Reading a nanobody interface with an IDEAL domain protein

The target is an IDEAL domain-containing protein from Bacillaceae, possibly a single domain of it.

Target sequence: MKRENSFAELTKASLENTQQKDKFIQSVYIDLLIQEALLKEKRRVIKEKIDEAIDQCDRESFFLLAKQLTEIEEQLNA

Starting nanobody (VHH): QVQLVESGGGLVQAGGSLRLSCAASGMIFSFNAMGWYRQAPGKQRELVAAISSLGTLEYGDSVKGRFTISRGNAKNTVYLQMNSLSVEDTAVYYCARLTLGYVGGGIGIGVLYWGQGTQVTVSS

Predicted structure:
Amino acid sequence: MKRENSFAELTKASLENTQQKDKFIQSVYIDLLIQEALLKEKRRVIKEKIDEAIDQCDRESFFLLAKQLTEIEEQLNA
Amino acid sequence: QVQLVESGGGLVQAGGSLRLSCAASGMIFSFNAMGWYRQAPGKQRELVAAISSLGTLEYGDSVKGRFTISRGNAKNTVYLQMNSLSVEDTAVYYCARLTLGYVGGGIGIGVLYWGQGTQVTVSS
């Protein structure tokens, strides 16, 4: 009860700082979700292209795509 | 392979300005939260500025109003404009790719990748 007036001033300053940090953390979370979705879609596409390179016996495309896949997998597992 | 390369550091007089750049490769830059940290001699590394892909910003208390973080998505680059520099800003500045982690009883900002650092020295 006695803390309400002093606490209101401290709480207002703390609320403004907390809102700024929560907003930034939320934006980072959104960035991470979007990046994961984009990497998963890119992985799916590259796996399809790898299957095509195997079907066509295209060694150069296969090794290039396999390197790209490795890079994507590293980012997804990070 | 993810690489972060800082540039733009150097010697500058107090009251001066300097612009740091961080070139990022091996990741989808448009959707990566990025930041700048610094480490002065004998001190721990501290957050200077951070930016999300949506442009949401965070600054350390000691640099608010003097430093500005920005990003150039077309160039895969994050910038730090440093104005009104003082000797206390002397440090190695590191570019960082940010992530989230559980820190001290809550969700906090962590670093997934570090750059190698660029030295900034402010003379009086």

The site is almost entirely helical, drawing on target residues from Asn17 to Lys42, plus Glu71, Gln75 and the loop residue Ala78. All structures and binding outcomes here are computed predictions, with no affinity measurements behind them.

Numbering runs sequentially along each chain and follows no antibody scheme. Replacements are always in the binder, and each mutant is compared with the parent sequence, meaning the best design so far.

What does Ile28→Leu + Phe31→Val + Ala33→Ser do in CDR1? Ile28 rests on target Leu38 and Leu39, Phe31 on target Ile34, Gln35 and Leu38, and Ala33 on target Val28.

Prediction: The mutant is a better predicted binder and becomes the parent sequence. All those contacts survive, while Leu28 also reaches target Gln35 and Ser33 hydrogen-bonds to target Asp31. A small hydroxyl plausibly suits that carboxylate, though no one replacement can take the credit.

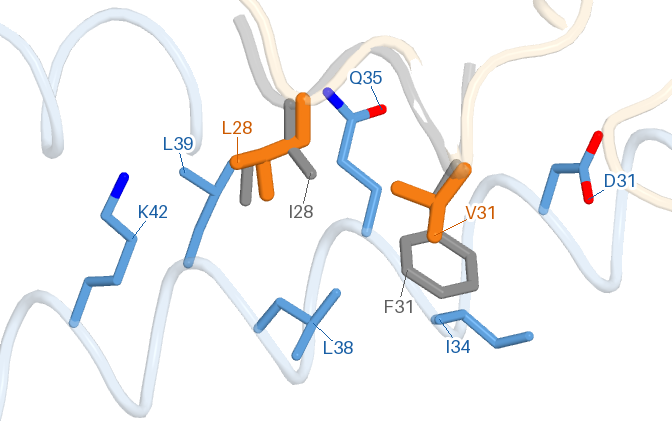
Phe31→Val and Ile28→Leu, with old side chains gray, new ones orange, and target residues including Ile34, Gln35, Leu38 and Leu39 blue. The close-ups each come from a single predicted structure, whose polar contacts are dashed; the description keeps to bonds found in a majority of the models.

How does Arg97→Lys fare? This CDR3 arginine hydrogen-bonds to target Gln35.

Prediction: It outperforms the parent sequence in silico and is carried forward. Lysine keeps the bond and the positive charge, although binder Ser52 loses its hydrogen bond to target Ser27. The slimmer tip may fit more easily, but the contacts do not explain the gain.

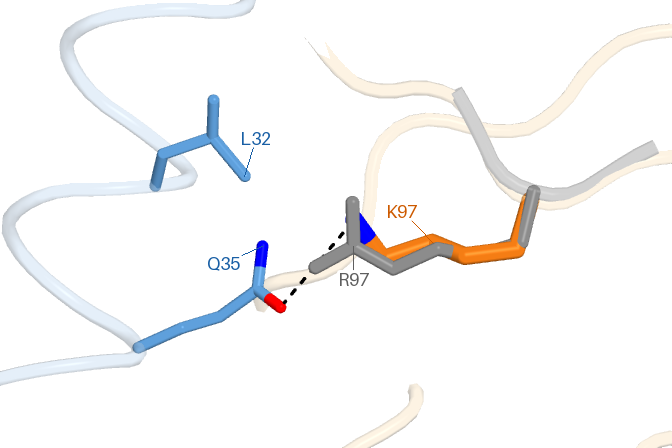
Arg97→Lys beside target Leu32 and Gln35.

What follows from Val31→Arg + Glu58→Trp + Lys97→Ser? Val31 lies against target Ile34, Gln35 and Leu38, and Glu58 against target Phe24. Lys97 and the Val31 backbone both hydrogen-bond to target Gln35.

Prediction: The mutant scores below the parent sequence. Trp58 covers target Gln20 and Phe24, but Arg31 only grazes target Gln35 and Ser97 has no lasting partner. The binder shifts, losing contacts with target Val28, Leu38 and Gln75 while its Phe29 settles on target Gln35 and Leu39. Disruption around that glutamine may outweigh the new packing.

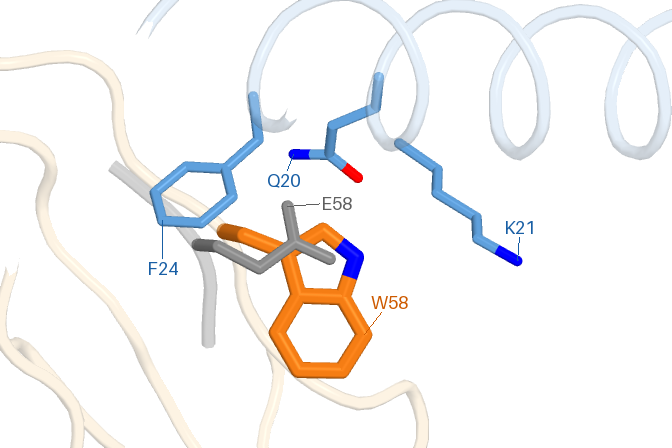
Glu58→Trp near target Gln20, Lys21 and Phe24.

What about Asn32→Ala + Leu54→Ser? In the parent sequence, Asn32 only brushes target Asp31 and Gln35, and Leu54 in CDR2 makes no consistent contact.

Prediction: This pair scores above the parent sequence, and both replacements are kept. Ala32 lightly touches target Asp31, and Ser54 skims target Ser27 and Asp31. Binder Ser52 regains its bond to target Ser27, while Val31 loses its backbone bond to target Gln35. Smaller side chains may let the loops settle around this polar patch.

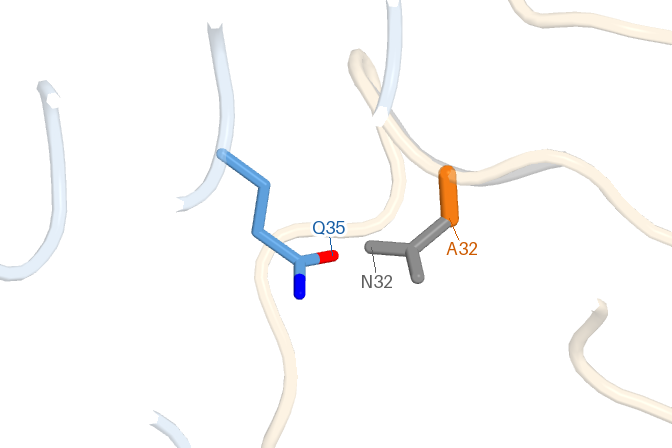
Asn32→Ala beside target Gln35.

What does Leu57→Asn do? The backbone of this CDR2 leucine hydrogen-bonds to target Gln20.

Prediction: The mutant scores about level, so the parent sequence stays. Asn57 merely brushes target Gln20 and Phe24, and target Ser27 loses its bond to binder Ser52 and its packing with binder Thr56. These interactions appear to be dispensable here.

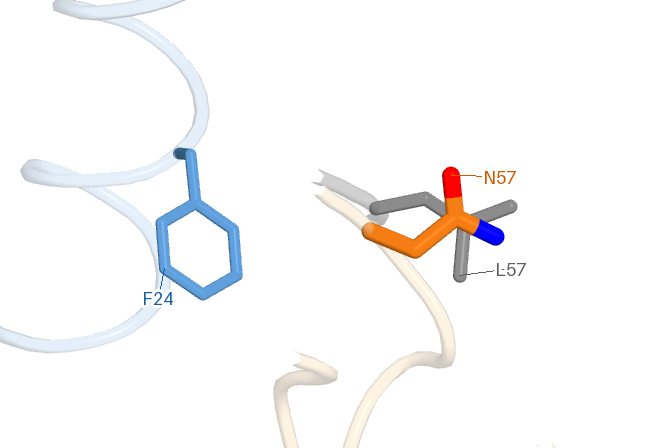
Leu57→Asn near target Phe24.

How does Gly26→His + Val31→Arg + Leu100→Trp compare? The Gly26 backbone bonds to target Gln75, and Val31 meets target Ile34, Gln35 and Leu38. Leu100 in CDR3 nestles among target Ile25, Val28, Tyr29 and Leu32.

Prediction: It is a poorer predicted binder. His26 packs against and hydrogen-bonds to target Glu71, and the binder's Leu28 backbone takes over the bond to target Gln75. However, Arg31 misses target Leu38, and Trp100 retains only target Tyr29. Lost hydrophobic packing is the likely cost.

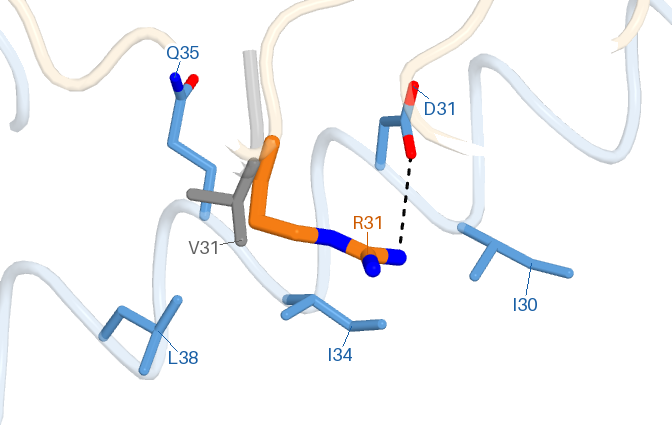
Val31→Arg among target Ile30, Asp31, Ile34, Gln35 and Leu38.

What happens with Thr56→Met? This CDR2 threonine leans on target Lys23, Phe24 and Ser27.

Prediction: Computed binding is essentially unchanged, and threonine stays. Methionine touches the same residues, suggesting that its extra length finds nothing useful and that the threonine hydroxyl is not required.

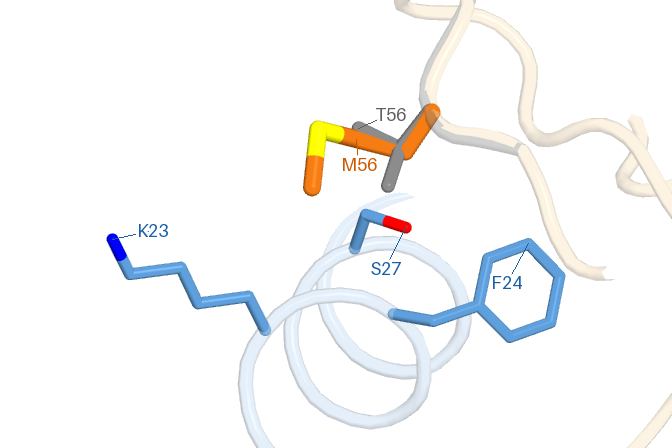
Thr56→Met by target Lys23, Phe24 and Ser27, with the old binder overlaid on the new pose.

Where does Val31→Gln + Ser33→Trp + Leu100→Met land? Val31 contacts target Ile34, Gln35 and Leu38, while Ser33 touches target Val28 and bonds to target Asp31. Leu100 occupies the hydrophobic patch around target Tyr29.

Prediction: It scores far below the parent sequence. The binder cannot be placed reliably, so no new contacts can be read. Tryptophan may be too bulky for the serine's space, although the other replacements could contribute.

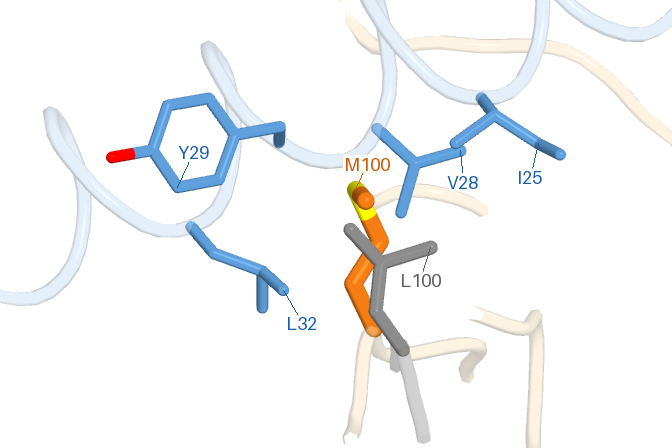
Leu100→Met near target Ile25, Val28, Tyr29 and Leu32, with the mutant overlaid on the parent's pose.

What is the effect of Val31→Ile + Leu57→Thr? Val31 sits against target Ile34, Gln35 and Leu38, and the Leu57 backbone bonds to target Gln20.

Prediction: The pair underperforms in silico. Thr57 preserves the backbone bond, but Ile31 loses target Leu38 and binder Thr56 loses target Ser27. Since position 57 tolerates asparagine, the fit of isoleucine at 31 is the likelier cause, though it is not tested alone.

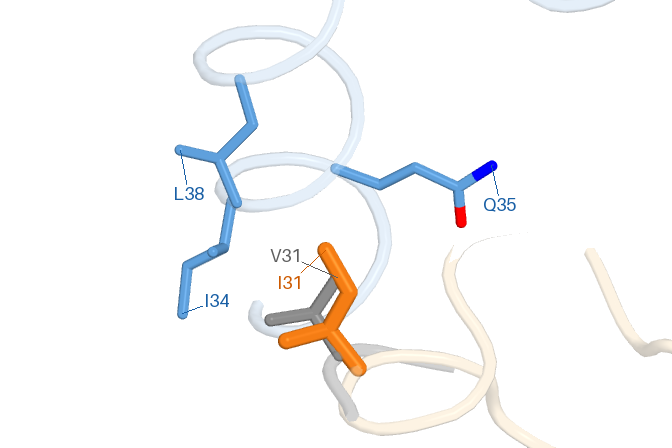
Val31→Ile beside target Ile34, Gln35 and Leu38.

How does the interface respond to Ser33→Ile + Leu98→Tyr + Thr99→Trp? Ser33 engages target Val28 and Asp31. In CDR3, Leu98 rests on target Phe24, and Thr99 skims target Val28 and Leu32.

Prediction: The result is a far poorer predicted binder, with no dependable bound arrangement. All three side chains grow, and isoleucine cannot supply the serine's hydrogen bond. Crowding against the target helix is a reasonable guess.

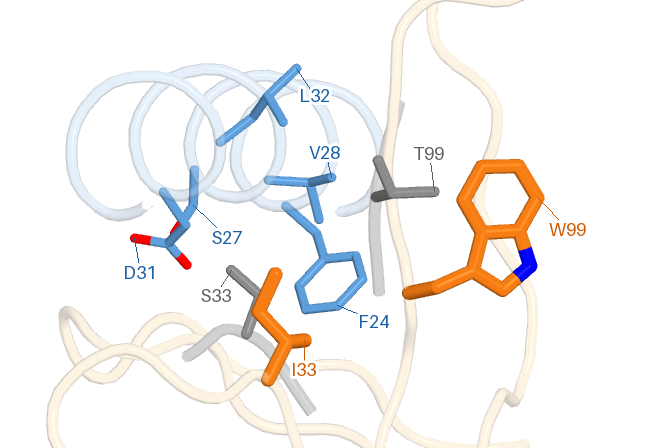
Ser33→Ile and Thr99→Trp with target Phe24, Ser27, Val28, Asp31 and Leu32.

What comes of Ser33→Ile + Ser52→His? Ser33 touches target Val28 and bonds to target Asp31, while Ser52 in CDR2 sits against target Ser27 and bonds to it.

Prediction: This mutant underperforms by a wide margin in silico, and its position on the target is uncertain. Earlier mutants lose the Ser52 hydrogen bond without harm, so added bulk or the missing Ser33 hydroxyl seems a better explanation.

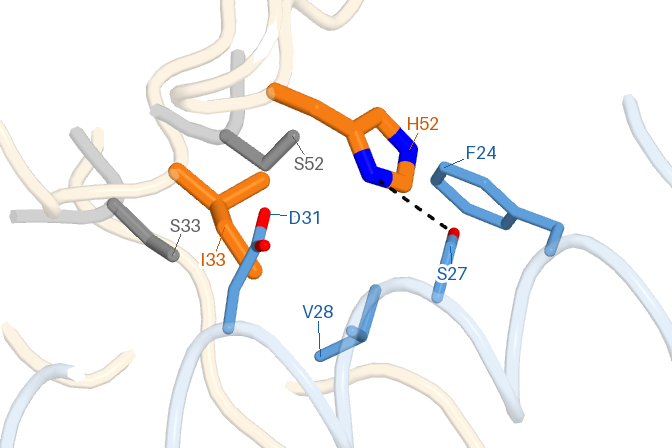
Ser52→His and Ser33→Ile near target Phe24, Ser27, Val28 and Asp31.

How does Ser54→Glu + Leu112→Met turn out? Ser54 makes only light contact with target Ser27 and Asp31, and Leu112 in CDR3 rests on target Ala78.

Prediction: The mutant is on a par with the parent sequence in silico, and neither replacement is kept. Glu54 just brushes target Ile30, and Met112 holds the contact with target Ala78. The glutamate may escape repulsion by pointing away from target Asp31, while methionine seems an adequate nonpolar substitute for leucine.

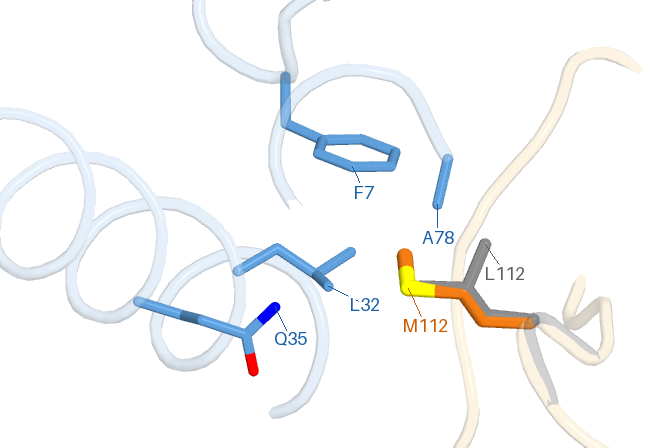
Leu112→Met near target Phe7, Leu32, Gln35 and Ala78, with the old binder overlaid on the new pose.

What does Ser52→Phe + Ser53→Thr bring? Ser52 bonds to target Ser27, and Ser53 hydrogen-bonds to target Asp31 through both backbone and side chain.

Prediction: It falls far below the parent sequence, and no trustworthy complex emerges. A phenyl ring may not fit where serine approaches the helix so closely. Threonine retains a hydroxyl, but its extra methyl could disturb the bonding geometry.

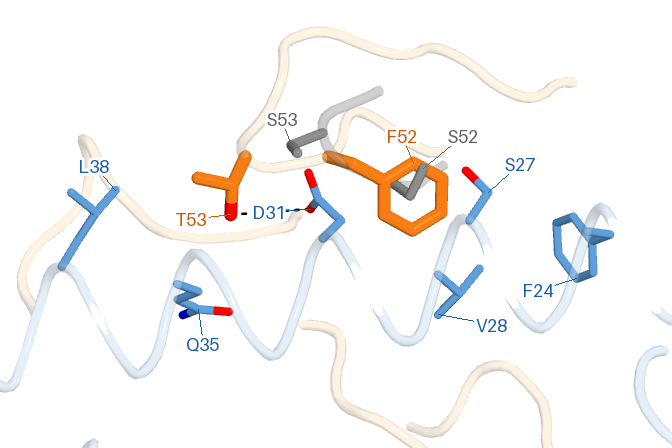
Ser52→Phe and Ser53→Thr with target residues including Phe24, Ser27, Val28 and Asp31.

How does Leu28→Ser + Leu100→Lys + Ile109→Thr perform? Leu28 lies along target Leu38, Leu39 and Lys42. Leu100 covers target Ile25, Val28, Tyr29 and Leu32, and Ile109 in CDR3 meets target Phe24, Ile25 and Val28.

Prediction: It is a much poorer predicted binder, and its contacts cannot be assigned. Each replacement puts a polar or charged group where a hydrocarbon side chain meets a largely nonpolar surface, which probably removes much of the incentive to associate.

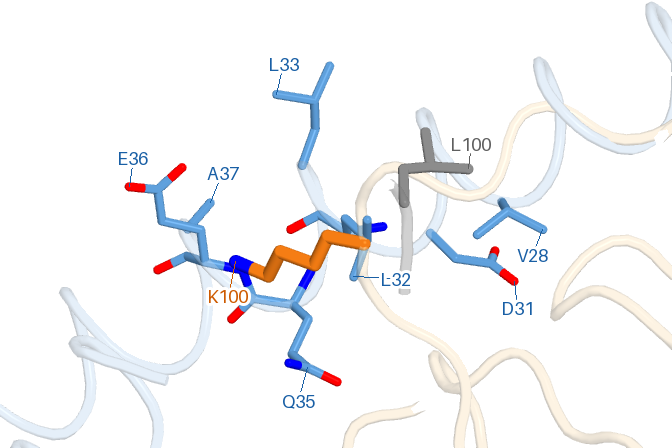
Leu100→Lys with target residues including Val28, Leu32 and Glu36, the mutant overlaid on the parent's pose.

What about Ser53→Asp + Tyr113→Phe? Ser53 hydrogen-bonds to target Asp31, whereas Tyr113 in CDR3 only grazes target Gln75 and Ala78.

Prediction: The mutant scores far below the parent sequence and finds no convincing placement. Aspartate at 53 would face another negative charge in target Asp31. That repulsion seems more likely to matter than a lost peripheral hydroxyl, though the two are not separated.

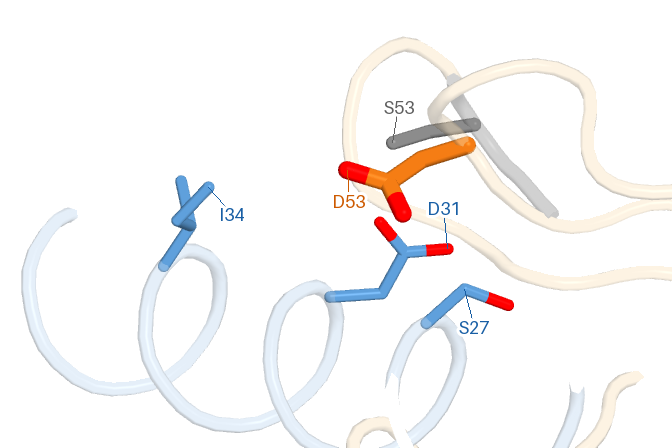
Ser53→Asp by target Ser27, Asp31 and Ile34, with the mutant overlaid on the parent's pose.

Where does Ala32→Ile + Ser33→Gly + Ile109→Tyr rank? Ala32 lightly touches target Asp31, and Ser33 bonds to that aspartate while resting on target Val28. Ile109 spans target Phe24, Ile25 and Val28.

Prediction: In silico, it underperforms heavily. Ile32 only skims target Asp31 and Gln35, Gly33 bonds to target Asp31 through its backbone but leaves target Val28, and Tyr109 keeps just target Phe24. Binder Leu98 now reaches target Val28, but Lys97 loses its bond to target Gln35 and Leu100 loses target Ile25. The new shapes probably loosen the fit along the helix, with no single replacement clearly responsible.

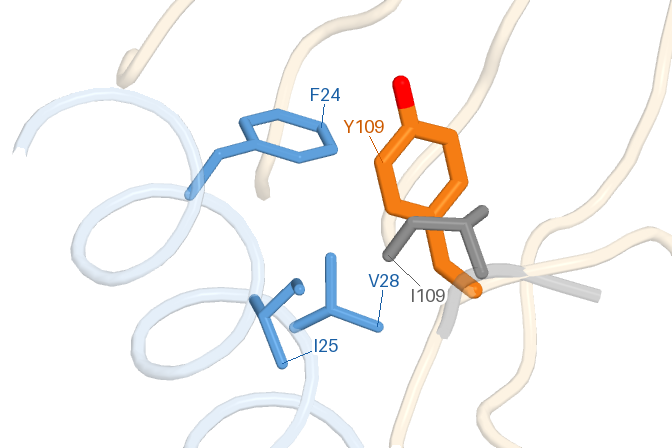
Ile109→Tyr beside target Phe24, Ile25 and Val28.

What follows from Leu57→Met? Leu57 engages the target through a backbone hydrogen bond to Gln20.

Prediction: It is about as good a predicted binder as the parent sequence, so leucine stays. Met57 gives up the bond and makes only glancing contact with target Gln20 and Phe24. Polar asparagine behaves similarly, suggesting that this position contributes little.

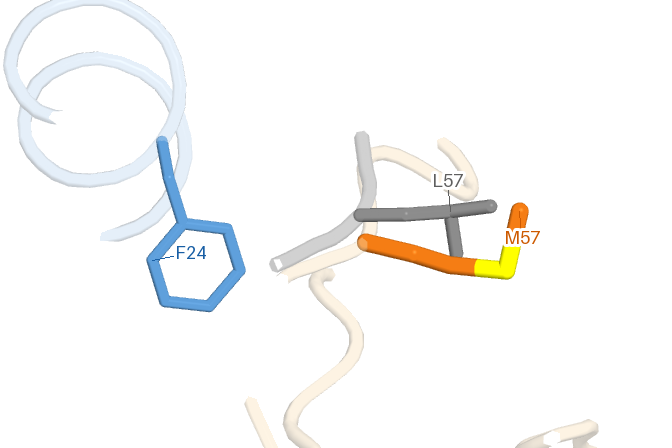
Leu57→Met near target Phe24.

How does Val31→Leu + Ala32→Asp + Leu100→Arg fare? Val31 lies against target Ile34, Gln35 and Leu38, and Ala32 brushes target Asp31. Leu100 sits among target Ile25, Val28, Tyr29 and Leu32.

Prediction: This is a far poorer predicted binder, and the modelled complex is too uncertain to show contacts. Asp32 would bring a negative charge close to target Asp31, and Arg100 would put a positive one on a hydrophobic patch. Either could be costly, and the larger Leu31 may add to the problem.

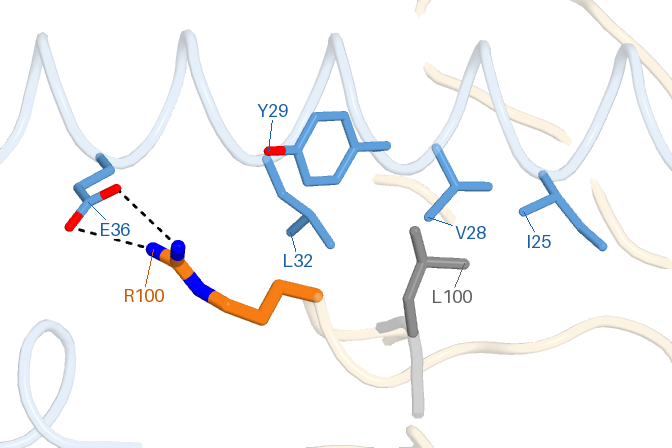
Leu100→Arg with target Ile25, Val28, Tyr29, Leu32 and Glu36.

The best design overall carries Ile28→Leu + Phe31→Val + Asn32→Ala + Ala33→Ser + Leu54→Ser + Arg97→Lys. It is a far better predicted binder than the starting nanobody, and its interface is modelled with moderate confidence.

Best sequence: QVQLVESGGGLVQAGGSLRLSCAASGMLFSVASMGWYRQAPGKQRELVAAISSSGTLEYGDSVKGRFTISRGNAKNTVYLQMNSLSVEDTAVYYCAKLTLGYVGGGIGIGVLYWGQGTQVTVSS

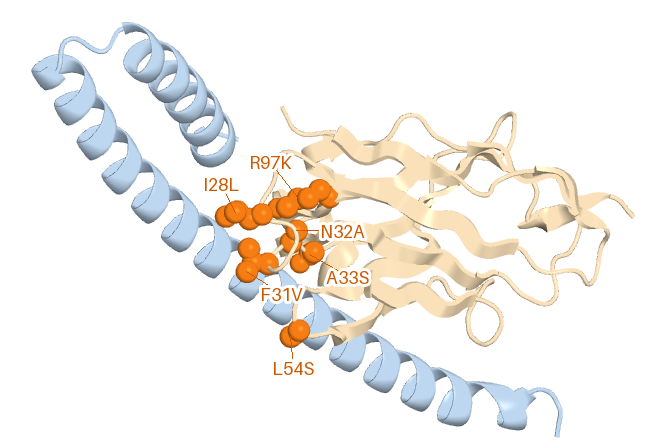
The whole final complex, with the target pale blue, the binder pale orange, and side chains that differ from the start as orange spheres.

Against this target, the predictions favor aliphatic side chains on two nonpolar patches. Binder Leu28 and Val31 together cover target Ile34, Leu38 and Leu39, while binder Leu98, Leu100 and Ile109 share target Phe24, Ile25, Val28, Tyr29 and Leu32. Every mutant that replaces Val31 or Leu100 scores lower, though always with other replacements alongside.

Between those patches, the predictions favor small residues and hydrogen bonds. Binder Ser33 and Ser53 bond to target Asp31, with a compact Ala32 nearby, and Ser52 fits against target Ser27. At binder position 97, lysine is preferred to arginine as the partner of target Gln35. Binder positions 54, 56, 57 and 112 appear more forgiving.

The choices to avoid, inferred from mutants with several replacements, are bulk at binder positions 33 and 52, negative charge at 32 or 53 next to target Asp31, and charged, polar or large aromatic side chains at 100 and 109.